The target was Cas2, a CRISPR-associated endoribonuclease that helps microbes store fragments of invading DNA. The site was mainly helical, with adjoining loops and a short stretch of strand. The binder was an antibody Fv, numbered sequentially along each chain.

Target sequence: MKNMRCIYVVYDIQDDGLRSNLANILLFYGLHRVQYSVFNGLISMEDKYNLLREINSLSIGKEDKIHIFDLCKNCMSNAIMIGKIDEGKEHIIF

Starting design: VH: EVQLVESGGGLVQPGGSLRLSCAASGFTISRSGIHWVRQAPGKGLEWVGLIFLRNGETIYDPKFQDRATISADNSKNTAYLQMNSLRAEDTAVYYCARQVTFYRFYWGQGTLVTVSS VL: DIQMTQSPSSLSASVGDRVTITCRASRDIGKYLNWYQQKPGKAPKVLIYYANKLEEGVPSRFSGSGSGTDYTLTISSLQPEDFATYYCLQFNDMPFTFGQGTKVEIK

This is the structural model for those sequences.
Amino acid sequence: MKNMRCIYVVYDIQDDGLRSNLANILLFYGLHRVQYSVFNGLISMEDKYNLLREINSLSIGKEDKIHIFDLCKNCMSNAIMIGKIDEGKEHIIF
Amino acid sequence: EVQLVESGGGLVQPGGSLRLSCAASGFTISRSGIHWVRQAPGKGLEWVGLIFLRNGETIYDPKFQDRATISADNSKNTAYLQMNSLRAEDTAVYYCARQVTFYRFYWGQGTLVTVSS
Amino acid sequence: DIQMTQSPSSLSASVGDRVTITCRASRDIGKYLNWYQQKPGKAPKVLIYYANKLEEGVPSRFSGSGSGTDYTLTISSLQPEDFATYYCLQFNDMPFTFGQGTKVEIK
């Protein structure tokens, strides 16, 4: 029905206010926090475009970084997650 | 026509509960944030919490977290606020508000809850 | 929690006056602030979103400004329909918080 994509958003934001706001934007678009600076979830193409527009409007600092990874279903099914998690396989990446 | 209509207000005894409905028409709530905000008579606005419908995530002001539950039913296009252990200071008009984009919030007309001894 | 200090809490003004209302946040909120107008018995109505963007259908006498922690709503020439209570809302951090309101009254 909808063309849904799995995305990961990974960031390093120095300013506390901007960092909090980015997290709230990601939650609004349906992503979940999986690590302190890592969100993932399923997103429609329309929502992805709107999310990217909002991220591009942020005034990030000189040292700030935001990376967004769009994963296919096979790529996501092969993901290895190690440590305390409720969502994924536990496996040691070497 | 885009509308939010709150219902379920009325008179409640201290120690009782309320369950308010926020019925949406003219749009599907599944892509919205739905917020609950209240206003005691003659007082300012107070944010209670929200549900983001895209992921079902709920977030509350800590002062309500132990007795408030926000939920939604997409098939009925309706969000809900349940609050327990009511006190006189919970007397307020309760509004729901639709977060359509990250910046834009549109309000319902509110429903009055009176907690009387 | 981000505290929003709104001032003044009330003011009296005449039609045609310039009115300025301020909100100060306890920390940087990145312009994630809206201004609302509320008349007695009515729901709040958005005037300004994202600190300085005018909502469609709102008269151009309303304007917003500010960044960081300090934000201002200005009504350039007060009209009879502008006598109301005004609120700011910050939505940068959860819990979202309102200023305590500014009641604008007829002098």
């Amino acid at each position: 029905m909808k063309n849904m994509r799995c995305i990961y958003v990974v960031y390093d934001i120095q300013d506390d206010g901007l960092r909090s706001n980015l997290a709230n934007i990601l939650l609004f678009y349906g992503l979940h926090r999986v690590q302190y600076s890592v969100f993932n979830g399923l997103i429609s193409m329309e929502d992805k475009y709107n999310l990217l527009r909002e991220i591009n409007s942020l005034s990030i600092g000189k040292e700030d970084k935001i990376h967004i990874f769009d994963l296919c279903k096979n790529c996501m099914s092969n993901a290895i997650m190690i440590g305390k998690i409720d969502e994924g396989k536990e496996h040691i990446i070497f | 026509e885009v509308q939010l209509v709150e219902s379920g207000g009325g008179l409640v005894q201290p120690g009782g509960s309320l369950r308010l409905s926020c019925a949406a028409s003219g749009f599907t709530i599944s892509r919205s944030g739905i917020h609950w905000v209240r206003q005691a008579p003659g007082k300012g606005l107070e944010w209670v919490g929200l549900i983001f419908l895209r992921n079902g995530e709920t977030i509350y002001d800590p002062k309500f977290q132990d007795r408030a539950t926000i939920s939604a039913d997409n098939s009925k296009n309706t969000a809900y606020l349940q609050m327990n252990s009511l006190r006189a200071e919970d007397t307020a008009v309760y509004y729901c508000a639709r977060q359509v984009t990250f910046y834009r919030f549109y309000w319902g007309q509110g429903t009055l809850v009176t907690v009387s001894s | 929690d981000i505290q929003m200090t709104q001032s003044p809490s009330s003011l009296s003004a005449s039609v045609g006056d310039r009115v300025t209302i301020t909100c100060r946040a306890s920390r940087d909120i990145g312009k994630y602030l809206n201004w609302y107008q509320q008349k007695p018995g009515k729901a709040p109505k958005v005037l300004i979103y994202y600190a300085n963007k005018l909502e469609e259908g709102v008269p151009s006498r309303f304007s917003g400004s500010g960044s960081g922690t300090d934000y201002t709503l200005t009504i350039s020439s007060l009209q009879p329909e502008d006598f109301a209570t005004y609120y700011c809302l910050q939505f940068n951090d959860m819990p979202f918080t309102f200023g305590q309101g500014t009641k604008v009254e007829i002098k």

In the starting model, heavy-chain Phe52, Gln99 and Phe102 gathered around the target's Phe28, near the end of a helix. Heavy-chain Arg54 and Asn55 reached the backbone there, and Arg31 paired with the target's Glu46 and Asp47. The light chain met the same helix farther back, from Gly17 to Asn24.

All structures, and all judgments of whether binding rose, fell or held, came from computation rather than measurement. Each change was made on the best design so far, called the template, and compared with it.

## Design 1: heavy-chain E57K

Binding after heavy-chain E57K was predicted to be about the same. Glu57, in CDR-H2, had rested against the target's Leu27, which lysine only grazed. Reversing the charge and loosening that contact made little difference, suggesting that this position contributed little. The template kept Glu57.

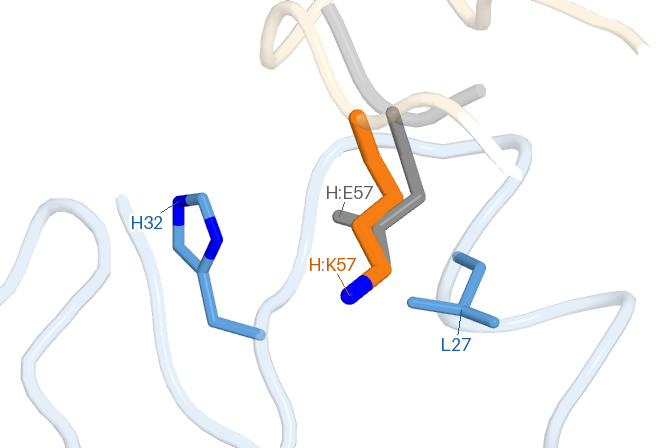
Heavy-chain E57K near Leu27 and His32, with the old side chain in gray, the new one in orange and target residues in blue. These views use one predicted model apiece and draw its polar contacts as dashes; a bond that most other predictions lack is treated as absent in the text.

## Design 2: light-chain Y32K

Light-chain Y32K probably made a far worse binder. Tyr32, in CDR-L1, had packed against the target's Asn21 and hydrogen-bonded to it. With lysine, the complex could not be modelled reliably. A flexible, charged chain may have been a poor substitute for a broad ring, and tyrosine stayed.

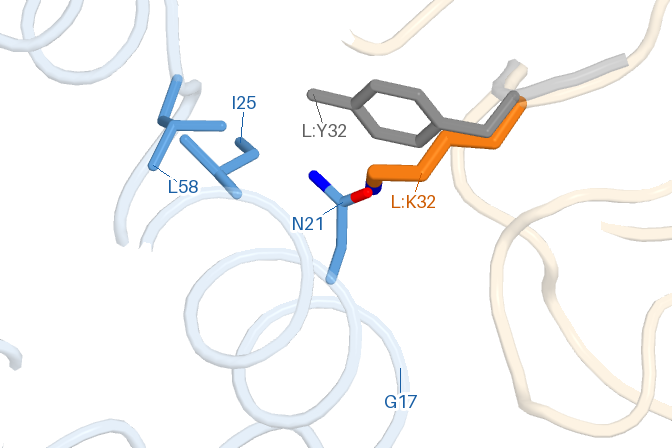
Light-chain Y32K laid onto the earlier design's pose, with the target's Gly17, Asn21, Ile25 and Leu58.

## Design 3: heavy-chain F102Q

Against the template, heavy-chain F102Q likely lost on binding. Phe102, in CDR-H3, had lain across the target's Asn21, Asn24, Ile25 and Phe28. The glutamine variant had no dependable pose, but a polar amide would be expected to cover the greasy Ile25 and Phe28 less well. Phe102 was retained.

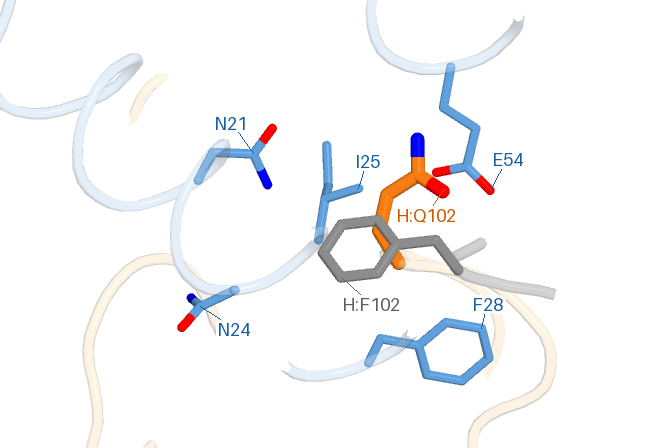
Heavy-chain F102Q with the target's Asn21, Asn24, Ile25, Phe28 and Glu54.

## Design 4: heavy-chain F52Y

With heavy-chain F52Y, the antibody was predicted to bind more tightly. Both rings packed on the target's Leu27 and Phe28 from CDR-H2, so the immediate contacts did not explain the gain. Tyrosine does add a hydroxyl, and later models showed Tyr52 hydrogen-bonding to the target's Asn24, a possible contributor. This design became the template.

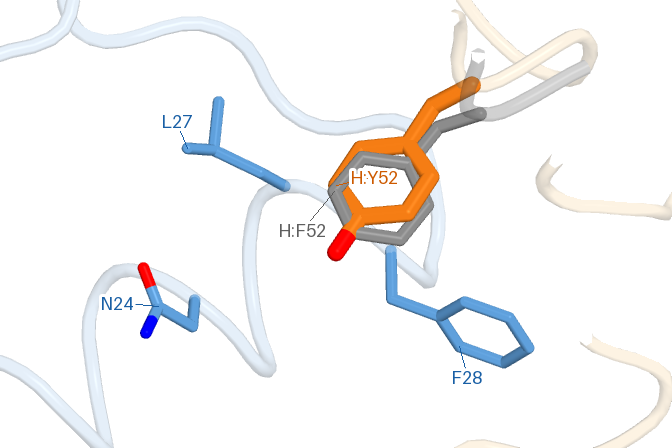
Heavy-chain F52Y with the target's Asn24, Leu27 and Phe28.

## Design 5: heavy-chain Y52H

Predicted binding after heavy-chain Y52H was far weaker. Tyr52 had covered the target's Leu27 and Phe28, whereas the histidine variant could not be placed with confidence. Histidine is aromatic too, but its smaller, more polar ring probably suited this hydrophobic patch poorly. Tyr52 remained.

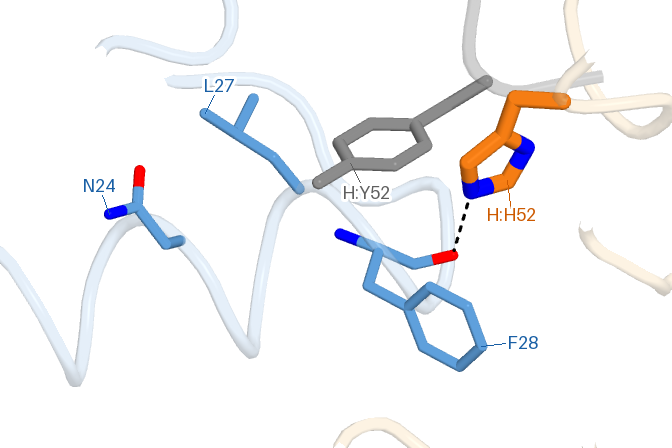
Heavy-chain Y52H with the target's Asn24, Leu27 and Phe28.

## Design 6: heavy-chain G33L

Heavy-chain G33L was probably a much poorer binder. Gly33, in CDR-H1, had only brushed the target's Phe28. Leucine can pack well against an aromatic ring if there is room, but no trustworthy pose emerged, so crowding was a plausible cause. The template kept glycine.

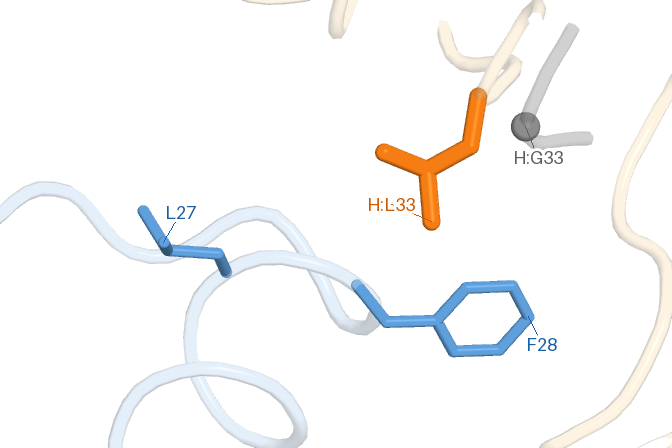
Heavy-chain G33L laid onto the earlier design's pose, with the target's Leu27 and Phe28.

## Design 7: heavy-chain R54N

Heavy-chain R54N likely trailed the template by a wide margin. Arg54, in CDR-H2, had hydrogen-bonded to the backbone of the target's Phe28, packed along Phe28, Tyr29, Gly30 and Asp47, and formed a salt bridge with Asp47. Asparagine preserved only the backbone bond. Arginine's reach and charge both appeared to matter, and it stayed.

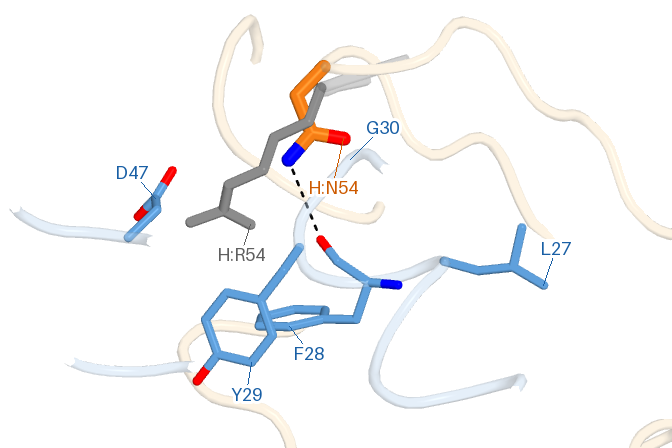
Heavy-chain R54N with the target's Leu27, Phe28, Tyr29, Gly30 and Asp47.

## Design 8: heavy-chain G33R

With heavy-chain G33R, the antibody was expected to bind far more loosely. Glycine's faint contact with the target's Phe28 gave way to an uncertain pose. A charged side chain had fared as poorly as a hydrophobic one, which pointed to size as the shared problem. Gly33 was retained.

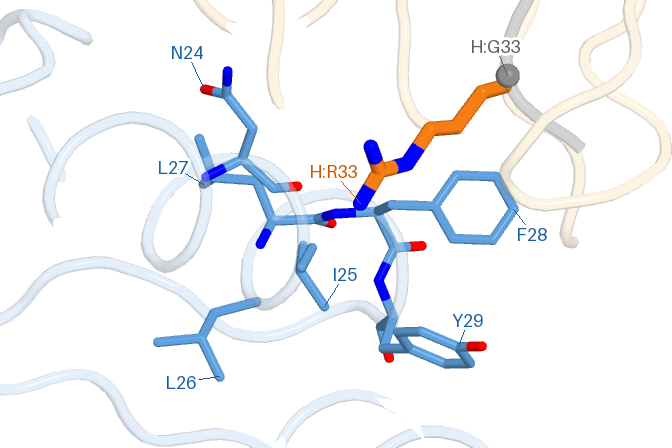
Heavy-chain G33R laid onto the earlier design's pose, with the target's Asn24 through Tyr29.

## Design 9: heavy-chain Y103R

Binding after heavy-chain Y103R was computed to be stronger. Tyr103, in CDR-H3, had packed against and hydrogen-bonded to the target's Glu54, on a second helix. Arginine kept the packing, formed a salt bridge with Glu54 and added a hydrogen bond to the target's Ser57. Matching the acid with a positive charge probably helped.

The neighbors adjusted too. Heavy-chain Phe102 gained contact with Glu54, while light-chain Tyr32 gave up its hydrogen bond to Asn21 and settled against Glu54 and Leu58. This design became the template, carrying F52Y/Y103R in the heavy chain.

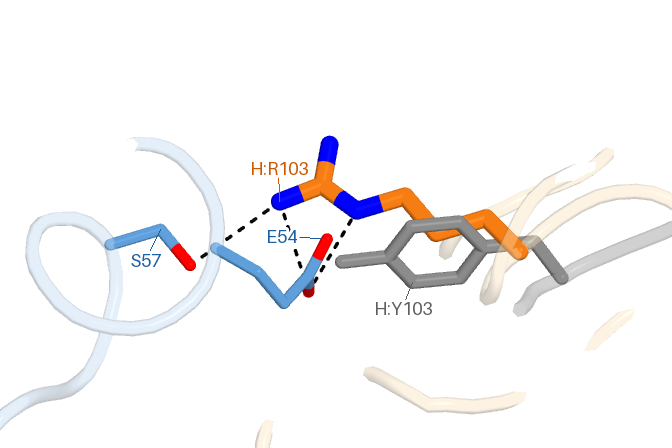
Heavy-chain Y103R with the target's Glu54 and Ser57.

## Design 10: light-chain Y32R

Light-chain Y32R probably gave a far worse binder. Tyr32 had bridged the target's helices, packing on Asn21, Glu54 and Leu58 and hydrogen-bonding to Glu54. Arginine packed and hydrogen-bonded only at Asn21, forming no salt bridge despite the nearby acid. As with lysine, charge apparently could not replace the ring, so tyrosine stayed.

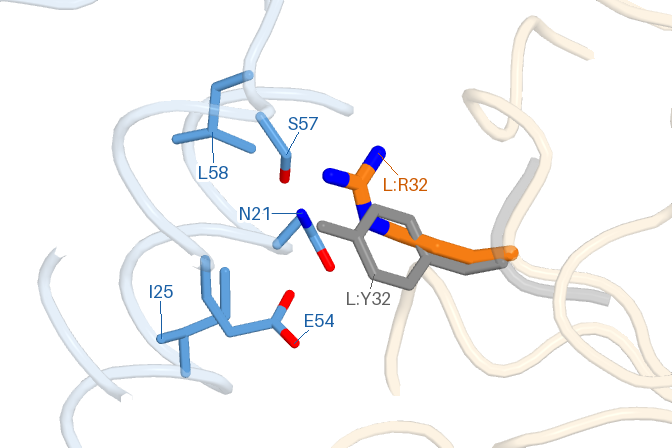
Light-chain Y32R with the target's Asn21, Ile25, Glu54, Ser57 and Leu58.

## Design 11: heavy-chain Y52S

Against the template, heavy-chain Y52S likely lost heavily. Tyr52 had hydrogen-bonded to the target's Asn24 and packed on Leu27 and Phe28. Serine lost the bond and scarcely reached the other two, while heavy-chain Asn55 shifted a backbone hydrogen bond from Leu27 to Gly30. A hydroxyl seemed of little use without the large ring beneath it. Tyr52 was kept.

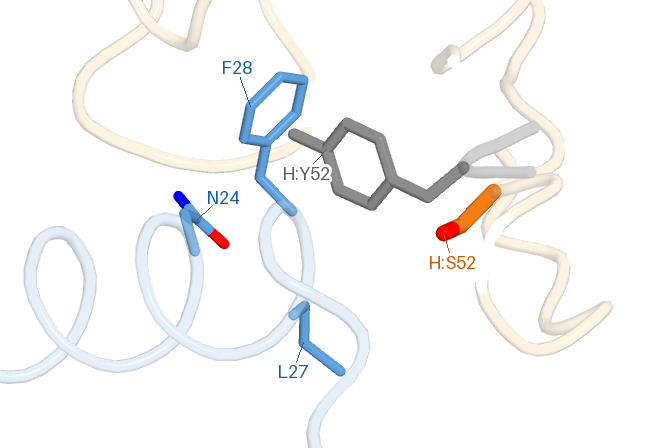
Heavy-chain Y52S with the target's Asn24, Leu27 and Phe28.

## Design 12: heavy-chain R103G

With heavy-chain R103G, the modelled grip on the target was far looser. Glycine made no lasting contact, giving up arginine's interactions with the target's Glu54 and Ser57. Heavy-chain Thr101 and Phe102 found new contacts on that helix, but packing on the target's Asn24, Leu27 and Phe28 thinned. Arg103 may therefore have helped position the wider interface, and it remained.

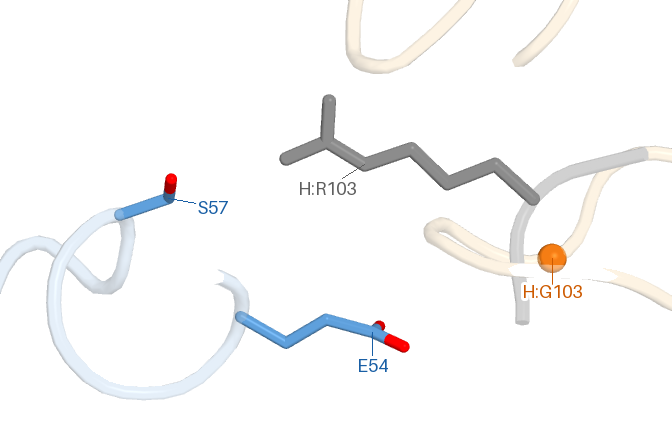
Heavy-chain R103G with the target's Glu54 and Ser57.

## Design 13: light-chain N92F

Predicted binding after light-chain N92F was stronger. In the template, Asn92 of CDR-L3 had packed only on the target's Asn21. Phenylalanine spread over Gly17, Leu18 and Asn21, and its backbone hydrogen-bonded to Asn21. Glycine leaves a flat spot on a helix, which probably let the ring lie close beside Leu18. Light-chain Arg27 also gained a salt bridge with the target's Asp15. This design became the template.

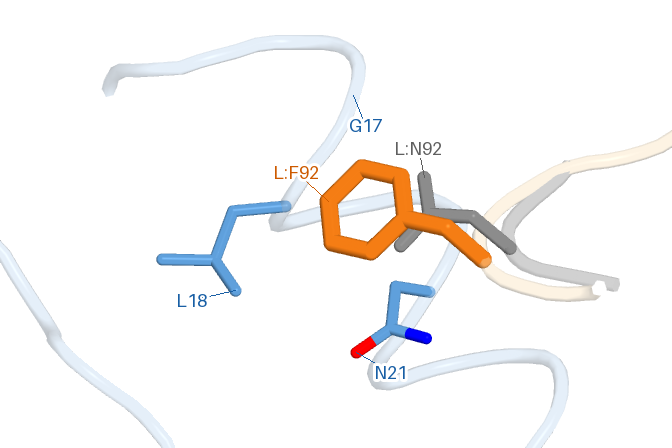
Light-chain N92F with the target's Gly17, Leu18 and Asn21.

## Design 14: heavy-chain R54Y

Heavy-chain R54Y was probably a much weaker binder. Tyrosine touched only the target's Gly30, losing arginine's salt bridge to Asp47, its bond to the Phe28 backbone and its packing on Phe28 and Tyr29. Heavy-chain Tyr52 and Asn55 lost hydrogen bonds as well. Bulk apparently could not stand in for a long, positive side chain, and Arg54 stayed.

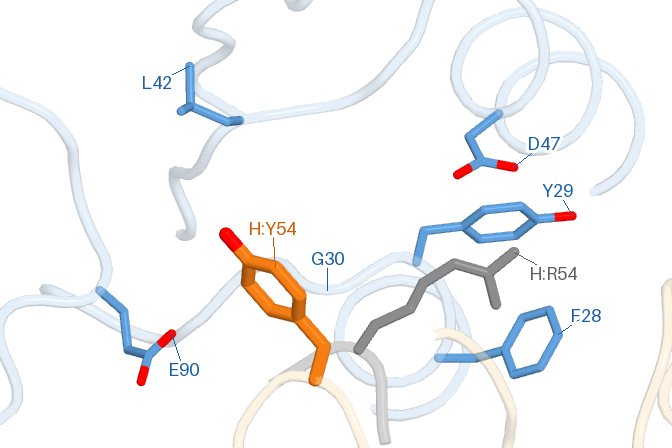
Heavy-chain R54Y with the target's Phe28, Tyr29, Gly30, Leu42, Asp47 and Glu90.

## Design 15: heavy-chain N55S

Heavy-chain N55S likely tied with the template on binding. Asn55, in CDR-H2, had hydrogen-bonded to the target's backbone at Leu27 and Leu31 and packed on Gly30 and His32. Serine kept the Leu27 bond and packed on Leu27 and Gly30, so another small polar residue seemed sufficient. With no clear gain, the template kept asparagine.

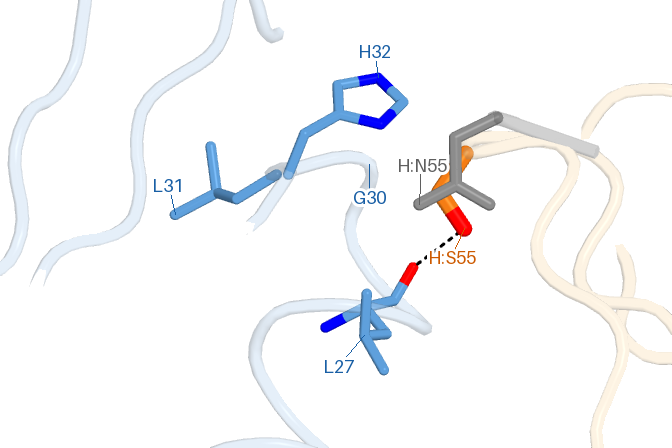
Heavy-chain N55S with the target's Leu27, Gly30, Leu31 and His32.

## Design 16: light-chain F92V

With light-chain F92V, the antibody was predicted to bind more loosely. Valine packed only on the target's Asn21, losing phenylalanine's coverage of Gly17 and Leu18 and the backbone hydrogen bond. The salt bridge from light-chain Arg27 to Asp15 also disappeared, although light-chain Tyr32 gained a bond to the target's Ser57. Hydrophobicity without reach appeared insufficient, and Phe92 remained.

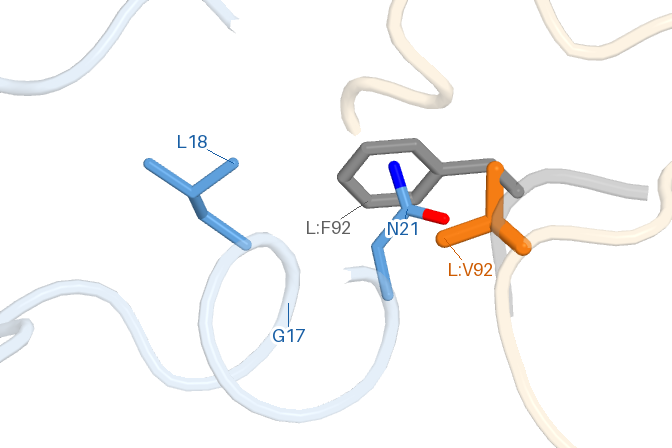
Light-chain F92V with the target's Gly17, Leu18 and Asn21.

## Design 17: heavy-chain G33K

Binding after heavy-chain G33K was computed to be far weaker. Unlike glycine, lysine packed on the target's Phe28 and hydrogen-bonded to its backbone. However, heavy-chain Arg54 lost those very interactions, and Tyr52 lost its bond to the target's Asn24. The new contacts, including some elsewhere, seemingly came at the expense of better ones, consistent with crowding. Gly33 was kept.

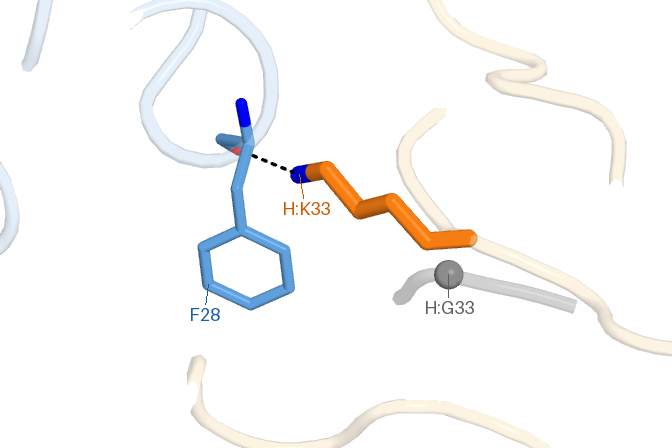
Heavy-chain G33K with the target's Phe28.

## What the target favored

The best design overall was design 13, combining heavy-chain F52Y/Y103R with light-chain N92F. It had a confidently modelled interface and was predicted to bind far better than the starting antibody.

Final design: VH: EVQLVESGGGLVQPGGSLRLSCAASGFTISRSGIHWVRQAPGKGLEWVGLIYLRNGETIYDPKFQDRATISADNSKNTAYLQMNSLRAEDTAVYYCARQVTFRRFYWGQGTLVTVSS VL: DIQMTQSPSSLSASVGDRVTITCRASRDIGKYLNWYQQKPGKAPKVLIYYANKLEEGVPSRFSGSGSGTDYTLTISSLQPEDFATYYCLQFFDMPFTFGQGTKVEIK

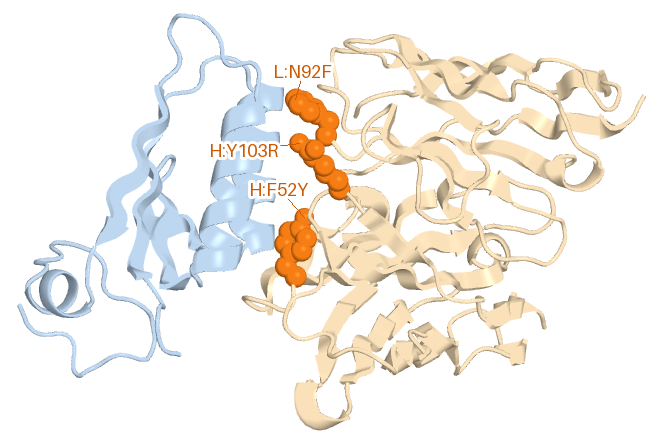
The whole final complex, with the target in pale blue, the binder in pale orange and side chains that differ from the start as orange spheres.

The predictions favored large aromatic side chains on the target's helices. Heavy-chain Tyr52 covered Leu27 and Phe28 with a hydroxyl available for Asn24, and heavy-chain Phe102 lay over Ile25 and Phe28. Light-chain Phe92 covered Gly17 and Leu18, while light-chain Tyr32 reached Glu54 and Leu58.

They also favored arginine where it could pair with an acid: heavy-chain Arg54 with the target's Asp47, and heavy-chain Arg103 with the target's Glu54. Heavy-chain positions 55 and 57 were more forgiving, each tolerating the one substitution tried.

The changes to avoid, by these predictions, were replacing the rings with smaller or more polar residues, removing either arginine, putting a positive charge at light-chain position 32, and adding bulk at heavy-chain position 33, where glycine appeared to leave necessary room beside the target's Phe28.